The target is the guanylate kinase/L-type calcium channel beta subunit domain-containing protein of Clostridium sp. AF50-3.

Target sequence: MKEIPMSKKTIFLVAGRSAVGKSSLVHAVCEKTGLVPVKSYATRPPRPGETSENSDHIFISEEDVAGYENDMVAYTEINGAKYFVTREILDESDIYVIDPAGIKFLLDTVGDEYNFIQVYIRVPSSTAKQRAAQRGDAVFEERRKSEDEHFSQYEHDMPWQYHILNDGTFESGVEKLERIIRKEQERAKAETNS

Starting nanobody, numbered sequentially along the chain: QVQLVESGGGLVQAGGSLRLSCVVSGSIPSINLMGWYRQAPGKQRELVAAILSESNPRYVDSVKGRFTISKDNAKKTVYLQMNSLKPEDTADYFCNLFQPTSSPEYVWGQGTQVTVSS

In silico complex, binder last:
Amino acid sequence: MKEIPMSKKTIFLVAGRSAVGKSSLVHAVCEKTGLVPVKSYATRPPRPGETSENSDHIFISEEDVAGYENDMVAYTEINGAKYFVTREILDESDIYVIDPAGIKFLLDTVGDEYNFIQVYIRVPSSTAKQRAAQRGDAVFEERRKSEDEHFSQYEHDMPWQYHILNDGTFESGVEKLERIIRKEQERAKAETNS
Amino acid sequence: QVQLVESGGGLVQAGGSLRLSCVVSGSIPSINLMGWYRQAPGKQRELVAAILSESNPRYVDSVKGRFTISKDNAKKTVYLQMNSLKPEDTADYFCNLFQPTSSPEYVWGQGTQVTVSS
Repeated sequence: MKEIPMSKKTIFLVAGRSAVGKSSLVHAVCEKTGLVPVKSYATRPPRPGETSENSDHIFISEEDVAGYENDMVAYTEINGAKYFVTREILDESDIYVIDPAGIKFLLDTVGDEYNFIQVYIRVPSSTAKQRAAQRGDAVFEERRKSEDEHFSQYEHDMPWQYHILNDGTFESGVEKLERIIRKEQERAKAETNS
Repeated sequence: QVQLVESGGGLVQAGGSLRLSCVVSGSIPSINLMGWYRQAPGKQRELVAAILSESNPRYVDSVKGRFTISKDNAKKTVYLQMNSLKPEDTADYFCNLFQPTSSPEYVWGQGTQVTVSS
């Protein structure tokens, strides 16, 4: 009996520096399209008012991490906190807000098992500074300093399939991301029907 | 300073076997990604297999069922058992350590040559 090749599941990987609005864009797109965003496990404490239900994370204790090690497909450490995703979560999800180091991990572990579409979101530097000043966001300034060394290599060297310049309205950013999603969904349908 | 030293390469007939070893010196986080890459003449370096701590191995399709990656944390050593070798497996094989922290670092070994004759 001949095996019929199965198409690989498409998962969108969305990266960008802090303050480019990537999480907000992804959540808005998910509401419009029905796509399921990844929730990653995290060992950082929840912030005030943050729960696993209203966060991009499922909060667990440091002691629980070892029980997931056999199932991890993505992992990063940021400021002593561990962030990871299991195969089960990835298989149930469609779009993943993830940093470039996490993408490298993911591609090295399961890159041949999925159709990963890499999308990079950026804003002009002047826009990012203006938004931070308006909010008085000291956390943004600390993140920016940390990110300059991490992201510069990856912004240039990663094989991004799509770039989104988020320089207009929120709605225009959502439309740009949605267009990419629809294009890749149509491409995937064509490959399955061929 | 973290260093990786590969060994176990050589000349082998098609259908034969080799076992590569990679010894890690220095201090590394308990959760890390180690792997084997290969580079044939005139080609780009490509992933062959990767492994977390002591379990959860991953393979590219071209080596699945023939190669086995394993990790011995007590010896700080990662192995690649290569069975049913083919001439297209001929390459320099490199051990890699990826430390997925906020300052991610890639560490490479010097490589070990594998030559598979027909």

All structures and binding effects described here are computed, and none has been measured.

The first variant carries F98→G in CDR3 of the binder, where the phenylalanine rests against helical target residues A101, K104 and F105. The substitution is predicted to destabilize the complex, and the starting design remains the baseline. No reliable binding mode emerges, probably because glycine removes the aromatic surface covering this patch and loosens the loop's backbone.

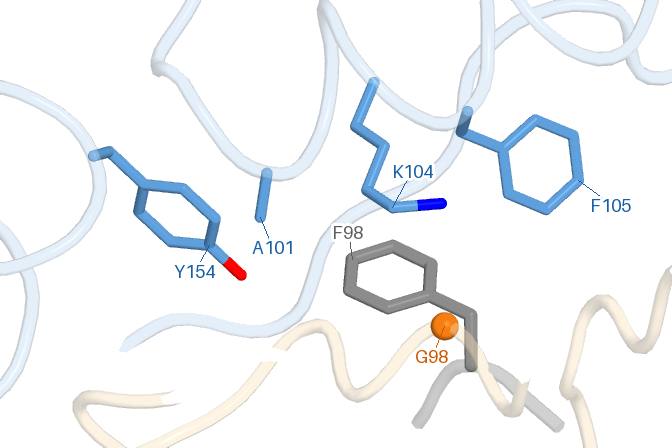
F98→G beside target A101, K104, F105 and Y154, with the old side chain in gray, the new one in orange and target residues in blue. Dashes in these pictures mark polar contacts in a single prediction; the discussion ignores those that don't recur across predictions.

In S55→A/P100→A/Y106→D, the CDR2 serine being replaced hydrogen-bonds to target N70. In CDR3, P100 touches target Y75 and F105 and pairs its backbone with that of E77, while Y106 lies against target K104. The predicted effect is positive, and this variant becomes the baseline. Binder D106 forms a salt bridge with target K104 and a hydrogen bond to Y154. A100 keeps the proline's contacts and adds a backbone hydrogen bond to target T76, and A55 rests on target N70. Binder N56 switches its hydrogen bond from the target M72 backbone to R87. Charge pairing and the backbone NH gained on removing proline may both help, though their contributions cannot be separated.

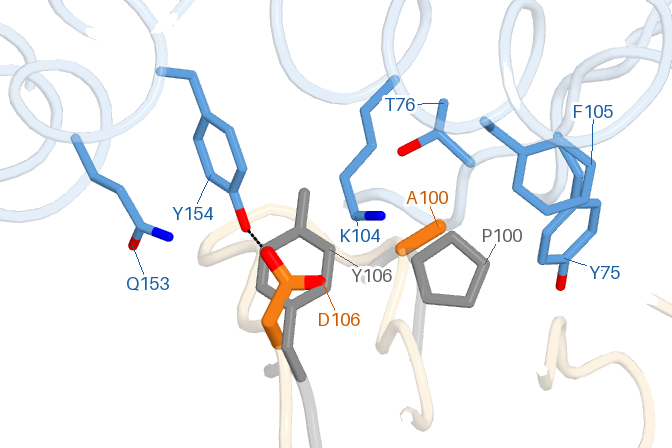
P100→A and Y106→D with target Y75, T76, K104, F105 and Y154.

L33→I/P104→S alters a CDR1 leucine that contacts target F105 and T109, and a CDR3 proline that contacts target A101 and Y154. The pair is predicted to destabilize the complex strongly, leaving no dependable pose. Isoleucine branches closer to the backbone and may fit poorly, while serine gives up the proline's rigidity and nonpolar surface.

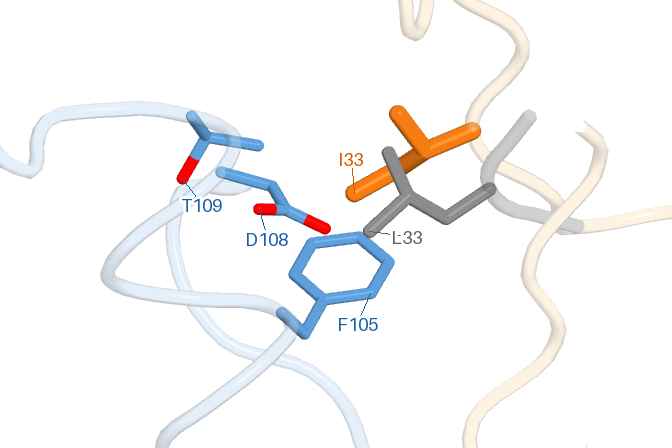
L33→I next to target F105, D108 and T109.

The next variant is I31→V/L33→W, both in CDR1. Binder I31 sits against target E69, M72 and Y75, and L33 against target F105 and T109. Here the predicted effect is strongly negative, and the binder cannot be placed with confidence. Valine may underfill one site, or tryptophan may crowd the other.

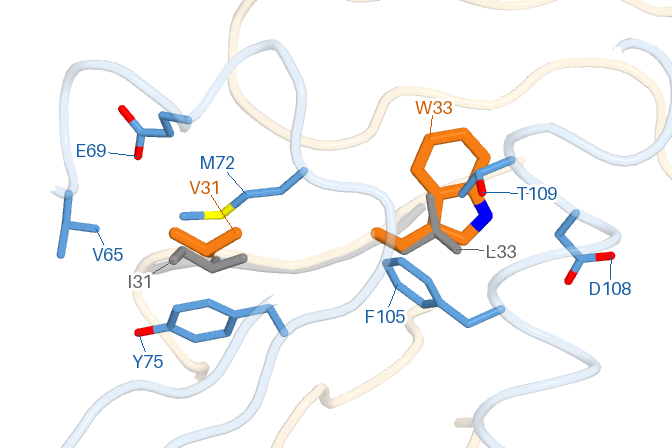
I31→V and L33→W among target E69, M72, Y75, F105 and T109.

S102→L/P104→I changes the CDR3 loop. S102 makes a backbone hydrogen bond with target E77 and touches I78, while P104 meets target A101 and Y154. A large destabilization is predicted, with no well-defined complex. Both replacements are bulkier and more hydrophobic, but that may count for little if losing the proline reshapes the loop.

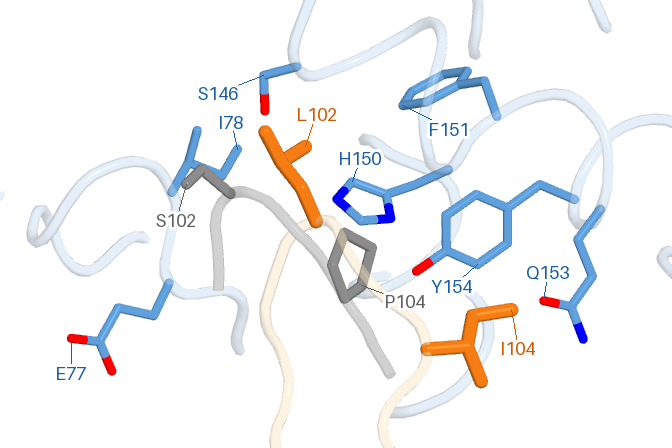
S102→L and P104→I near target E77, I78, H150 and Y154.

With L33→V/S103→G, the affected contacts are those of binder L33 with target F105 and T109, and of binder S103 with target H150. The predicted effect is again strongly negative, and the pose is uncertain. Valine may fall short of the target helix, and glycine could make CDR3 too flexible.

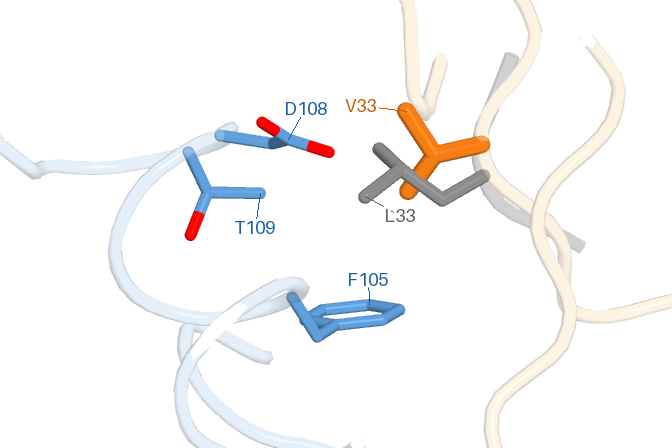
L33→V facing target F105, D108 and T109.

L33→R/S53→T/F98→M involves every CDR. L33 touches target F105 and T109, S53 hydrogen-bonds to target N70, and F98 covers target A101, K104, F105 and Y154. This combination is predicted to destabilize the complex severely, and no trustworthy arrangement is found. A charge introduced beside target F105 and the loss of the binder's aromatic ring are both plausible causes.

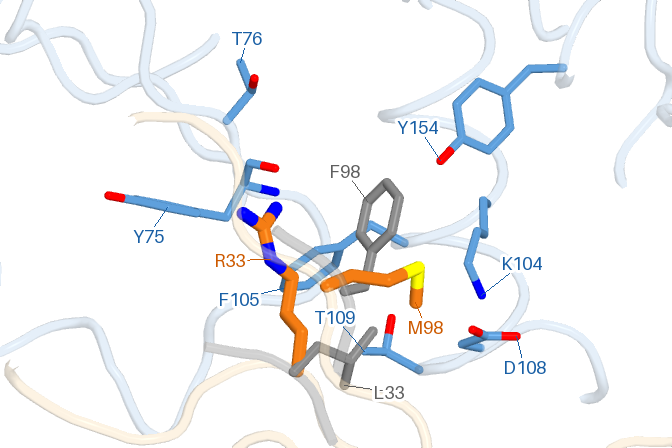
F98→M and L33→R, overlaid on the baseline pose, with target K104, F105, D108, T109 and Y154.

The single substitution A50→H enlarges a CDR2 residue that lies against target D108. Its predicted effect is large and negative, with no convincing pose. The likely explanation is that an imidazole ring has too little room here, even though it could in principle hydrogen-bond to aspartate.

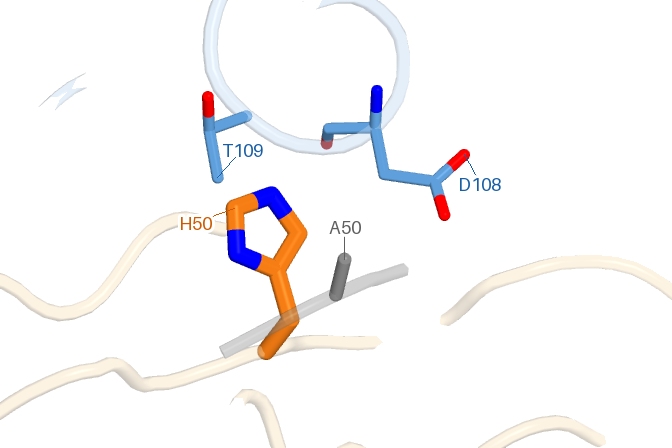
A50→H alongside target D108 and T109.

S102→R/S103→P replaces neighboring CDR3 serines, the first contacting the target E77 backbone and I78, the second target H150. The variant is predicted to stabilize the complex and is adopted as the baseline. R102 loses the backbone bond but still touches target I78 and forms a salt bridge with target D99, while P103 retains the H150 contact. Binder A100 trades its contacts with target Y75 and T76 for one with A101, binder T101 meets target E77, and binder D106 loses its salt bridge. The new charge pair and a stiffer loop may outweigh these losses.

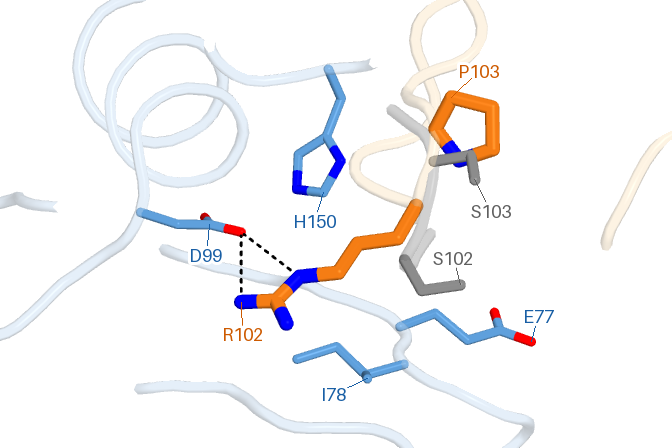
S102→R and S103→P with target E77, I78, D99 and H150.

In R58→S/F98→Y/R102→W, the original CDR2 arginine rests on target T109, F98 on target A101, K104 and F105, and R102 on target I78 while pairing with D99. The predicted effect is strongly negative, and the binding mode is unresolved. Tryptophan cannot form the salt bridge, serine lacks arginine's reach, and tyrosine may bury a hydroxyl, so any of them could contribute.

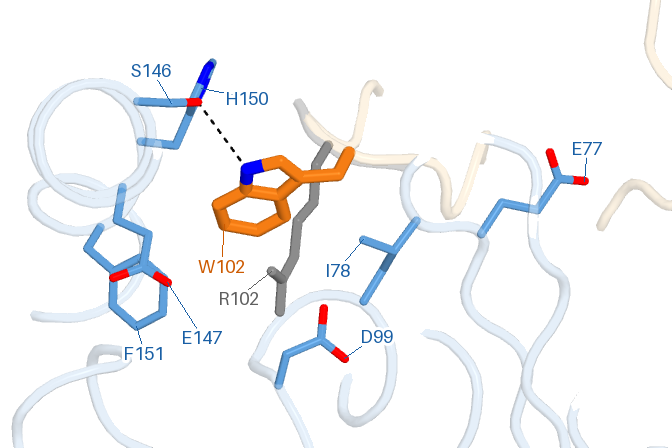
R102→W near target E77, I78, D99 and H150.

N32→Y changes a CDR1 residue that has no persistent contact with the target. It is predicted to stabilize the complex and is carried into the baseline. The tyrosine makes no lasting contact either, so the interface offers no explanation. An effect on loop conformation is possible.

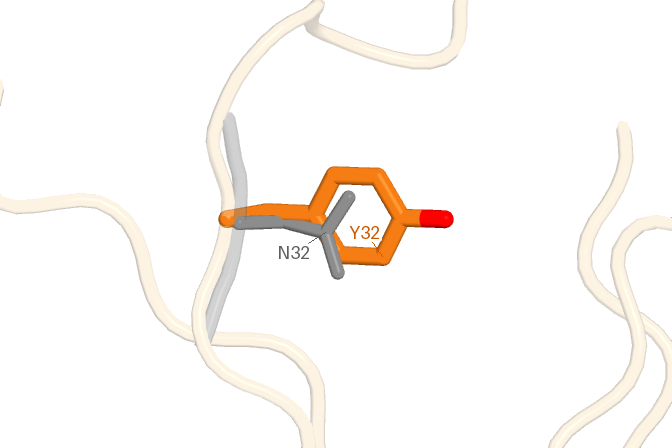
N32→Y, with no target residue near enough to draw.

P29→G/P57→T removes prolines from CDR1 and CDR2, neither of which consistently touches the target. The predicted effect is positive, making this the new baseline. The replacements also stay off the target, but binder N56 now hydrogen-bonds to the backbones of target E69 and M72, and rests on N70 instead of bonding to its backbone. Binder Q99 loses a hydrogen bond to target E77. Added backbone freedom may let CDR2 settle more closely.

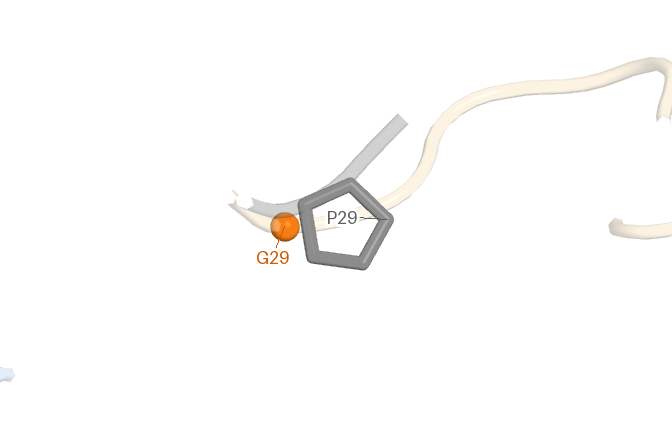
P29→G, shown without target residues because none lies close by.

L52→E/S53→K introduces charges into CDR2, where L52 lies against target M72 and F105 and S53 hydrogen-bonds to target N70. The complex is predicted to be greatly destabilized, and no credible pose remains. Burying a carboxylate between methionine and phenylalanine is probably costly, and lysine may be too long to reproduce the serine's bond.

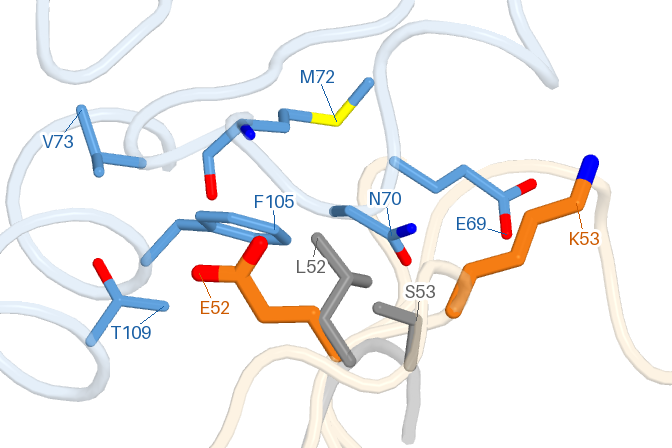
L52→E and S53→K, overlaid on the baseline pose, with target N70, M72 and F105.

L52→M/N56→S also alters CDR2. L52 contacts target M72 and F105, and N56 bonds to the target E69 and M72 backbones while touching N70. The predicted effect is markedly negative. M52 meets target F105 and T109 but leaves M72, and S56 makes no steady contact. Binder S53 and A55 both lose target N70, and binder S30 loses its hydrogen bond to target K82. New contacts from binder I31, E54 and R102 apparently do not compensate for releasing the target loop around N70.

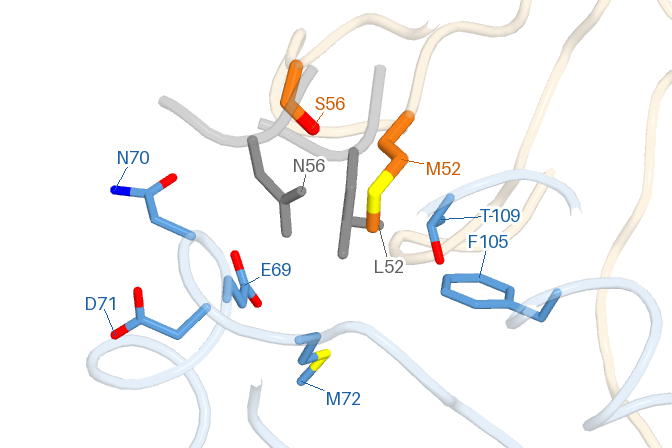
L52→M and N56→S with target E69, N70, M72 and F105.

In I31→L/R102→L, the isoleucine contacts target V65, E69, M72 and Y75, and the arginine touches target I78 and pairs with D99. This variant is predicted to destabilize the complex. L31 keeps its other neighbors but no longer reaches target V65. L102 still touches target I78 and regains the backbone bond to E77, but has no salt bridge. Either the poorer fit or the missing charge could be responsible.

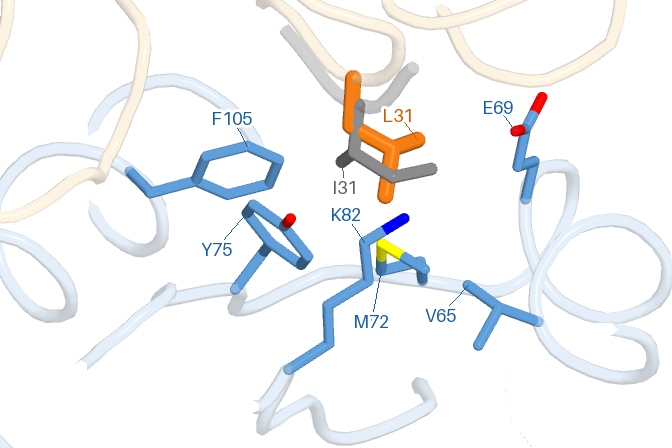
I31→L among target V65, E69, M72 and Y75.

A50→L/L52→N/T101→A replaces an alanine that only grazes target D108, a leucine against target M72 and F105, and a threonine against target E77. A strongly negative effect is predicted, without a reliable pose. Leucine may crowd position 50, as histidine seems to, while asparagine puts a polar group on a hydrophobic patch and alanine offers E77 less surface.

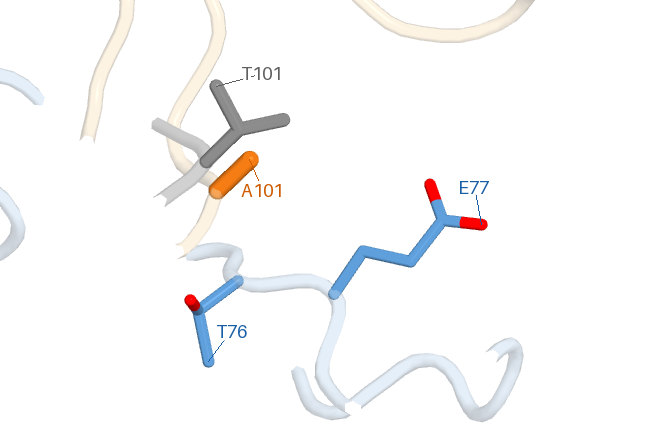
T101→A beside target T76 and E77.

L33→Y/A55→V enlarges the binder residue touching target F105, D108 and T109, and the one touching target N70. The substitutions are predicted to destabilize the complex substantially. Y33 keeps target F105 and D108 but loses T109, V55 stays on target N70, and binder R58 gains a contact with target D108. These modest shifts do not explain so large an effect, although a poor steric fit is possible.

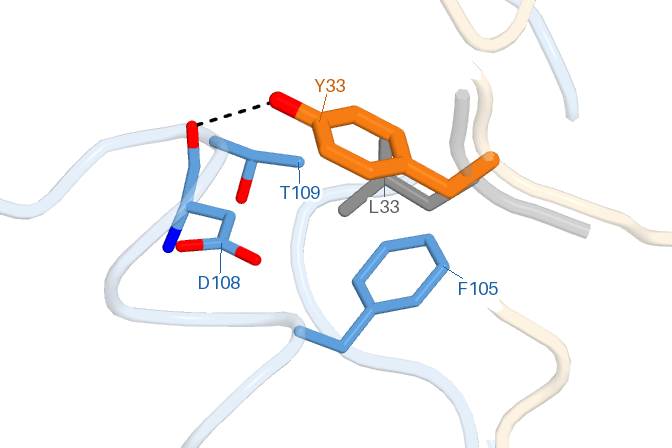
L33→Y with target F105, D108 and T109.

L33→N/F98→V changes the binder residues flanking target F105, with L33 also touching target D108 and T109, and F98 also touching target A101 and K104. The predicted effect is strongly negative. N33 retains only target F105, and V98 loses target A101. Although binder I31 now reaches target F105, the helix is probably left with too little nonpolar cover.

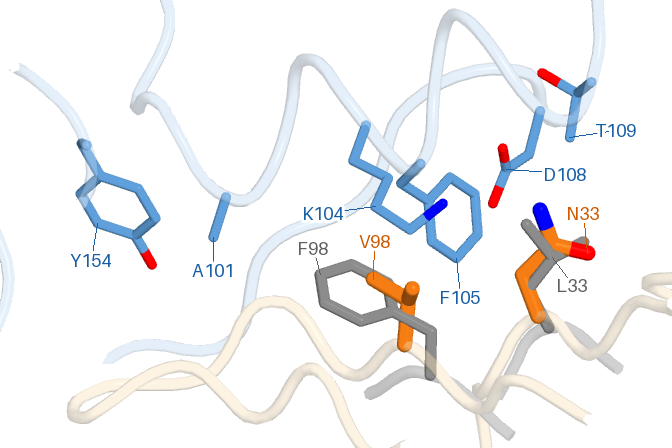
F98→V and L33→N against target A101, K104, F105, D108 and T109.

The best design is the baseline reached with P29→G/P57→T, which also carries N32→Y, S55→A, P100→A, S102→R, S103→P and Y106→D. Its interface is modelled with confidence, and its complex is predicted to be far more stable than the starting one.

Final sequence: QVQLVESGGGLVQAGGSLRLSCVVSGSIGSIYLMGWYRQAPGKQRELVAAILSEANTRYVDSVKGRFTISKDNAKKTVYLQMNSLKPEDTADYFCNLFQATRPPEDVWGQGTQVTVSS

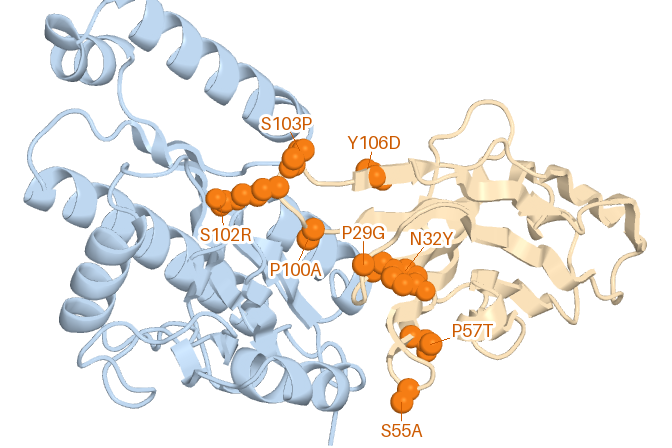
The whole final complex, with the target in pale blue, the binder in pale orange and side chains that differ from the start as orange spheres.

The predictions favor a closely fitted hydrophobic core around target F105 and M72, supplied by binder L33, L52 and F98, with I31 extending it toward target V65 and Y75. Every variant altering these binder positions is predicted to be less stable, though only F98→G isolates one of them.

Around this core, the models favor short polar side chains at binder 53 and 56 for the target's E69–M72 segment, and a small residue at binder 50 facing target D108. Binder Y37 hydrogen-bonds to that aspartate, and binder R58 pairs with target D112. In CDR3, the preferred arrangement has the A100 backbone bonded to target E77, arginine at 102 reaching target D99, and P104 against target A101 and Y154. Changes at binder positions outside the interface can also help.

The predictions argue against bulk at binder position 50, against charged, polar or differently shaped side chains in the hydrophobic core, and against combinations that remove P104, N56 or the positive charge at 102.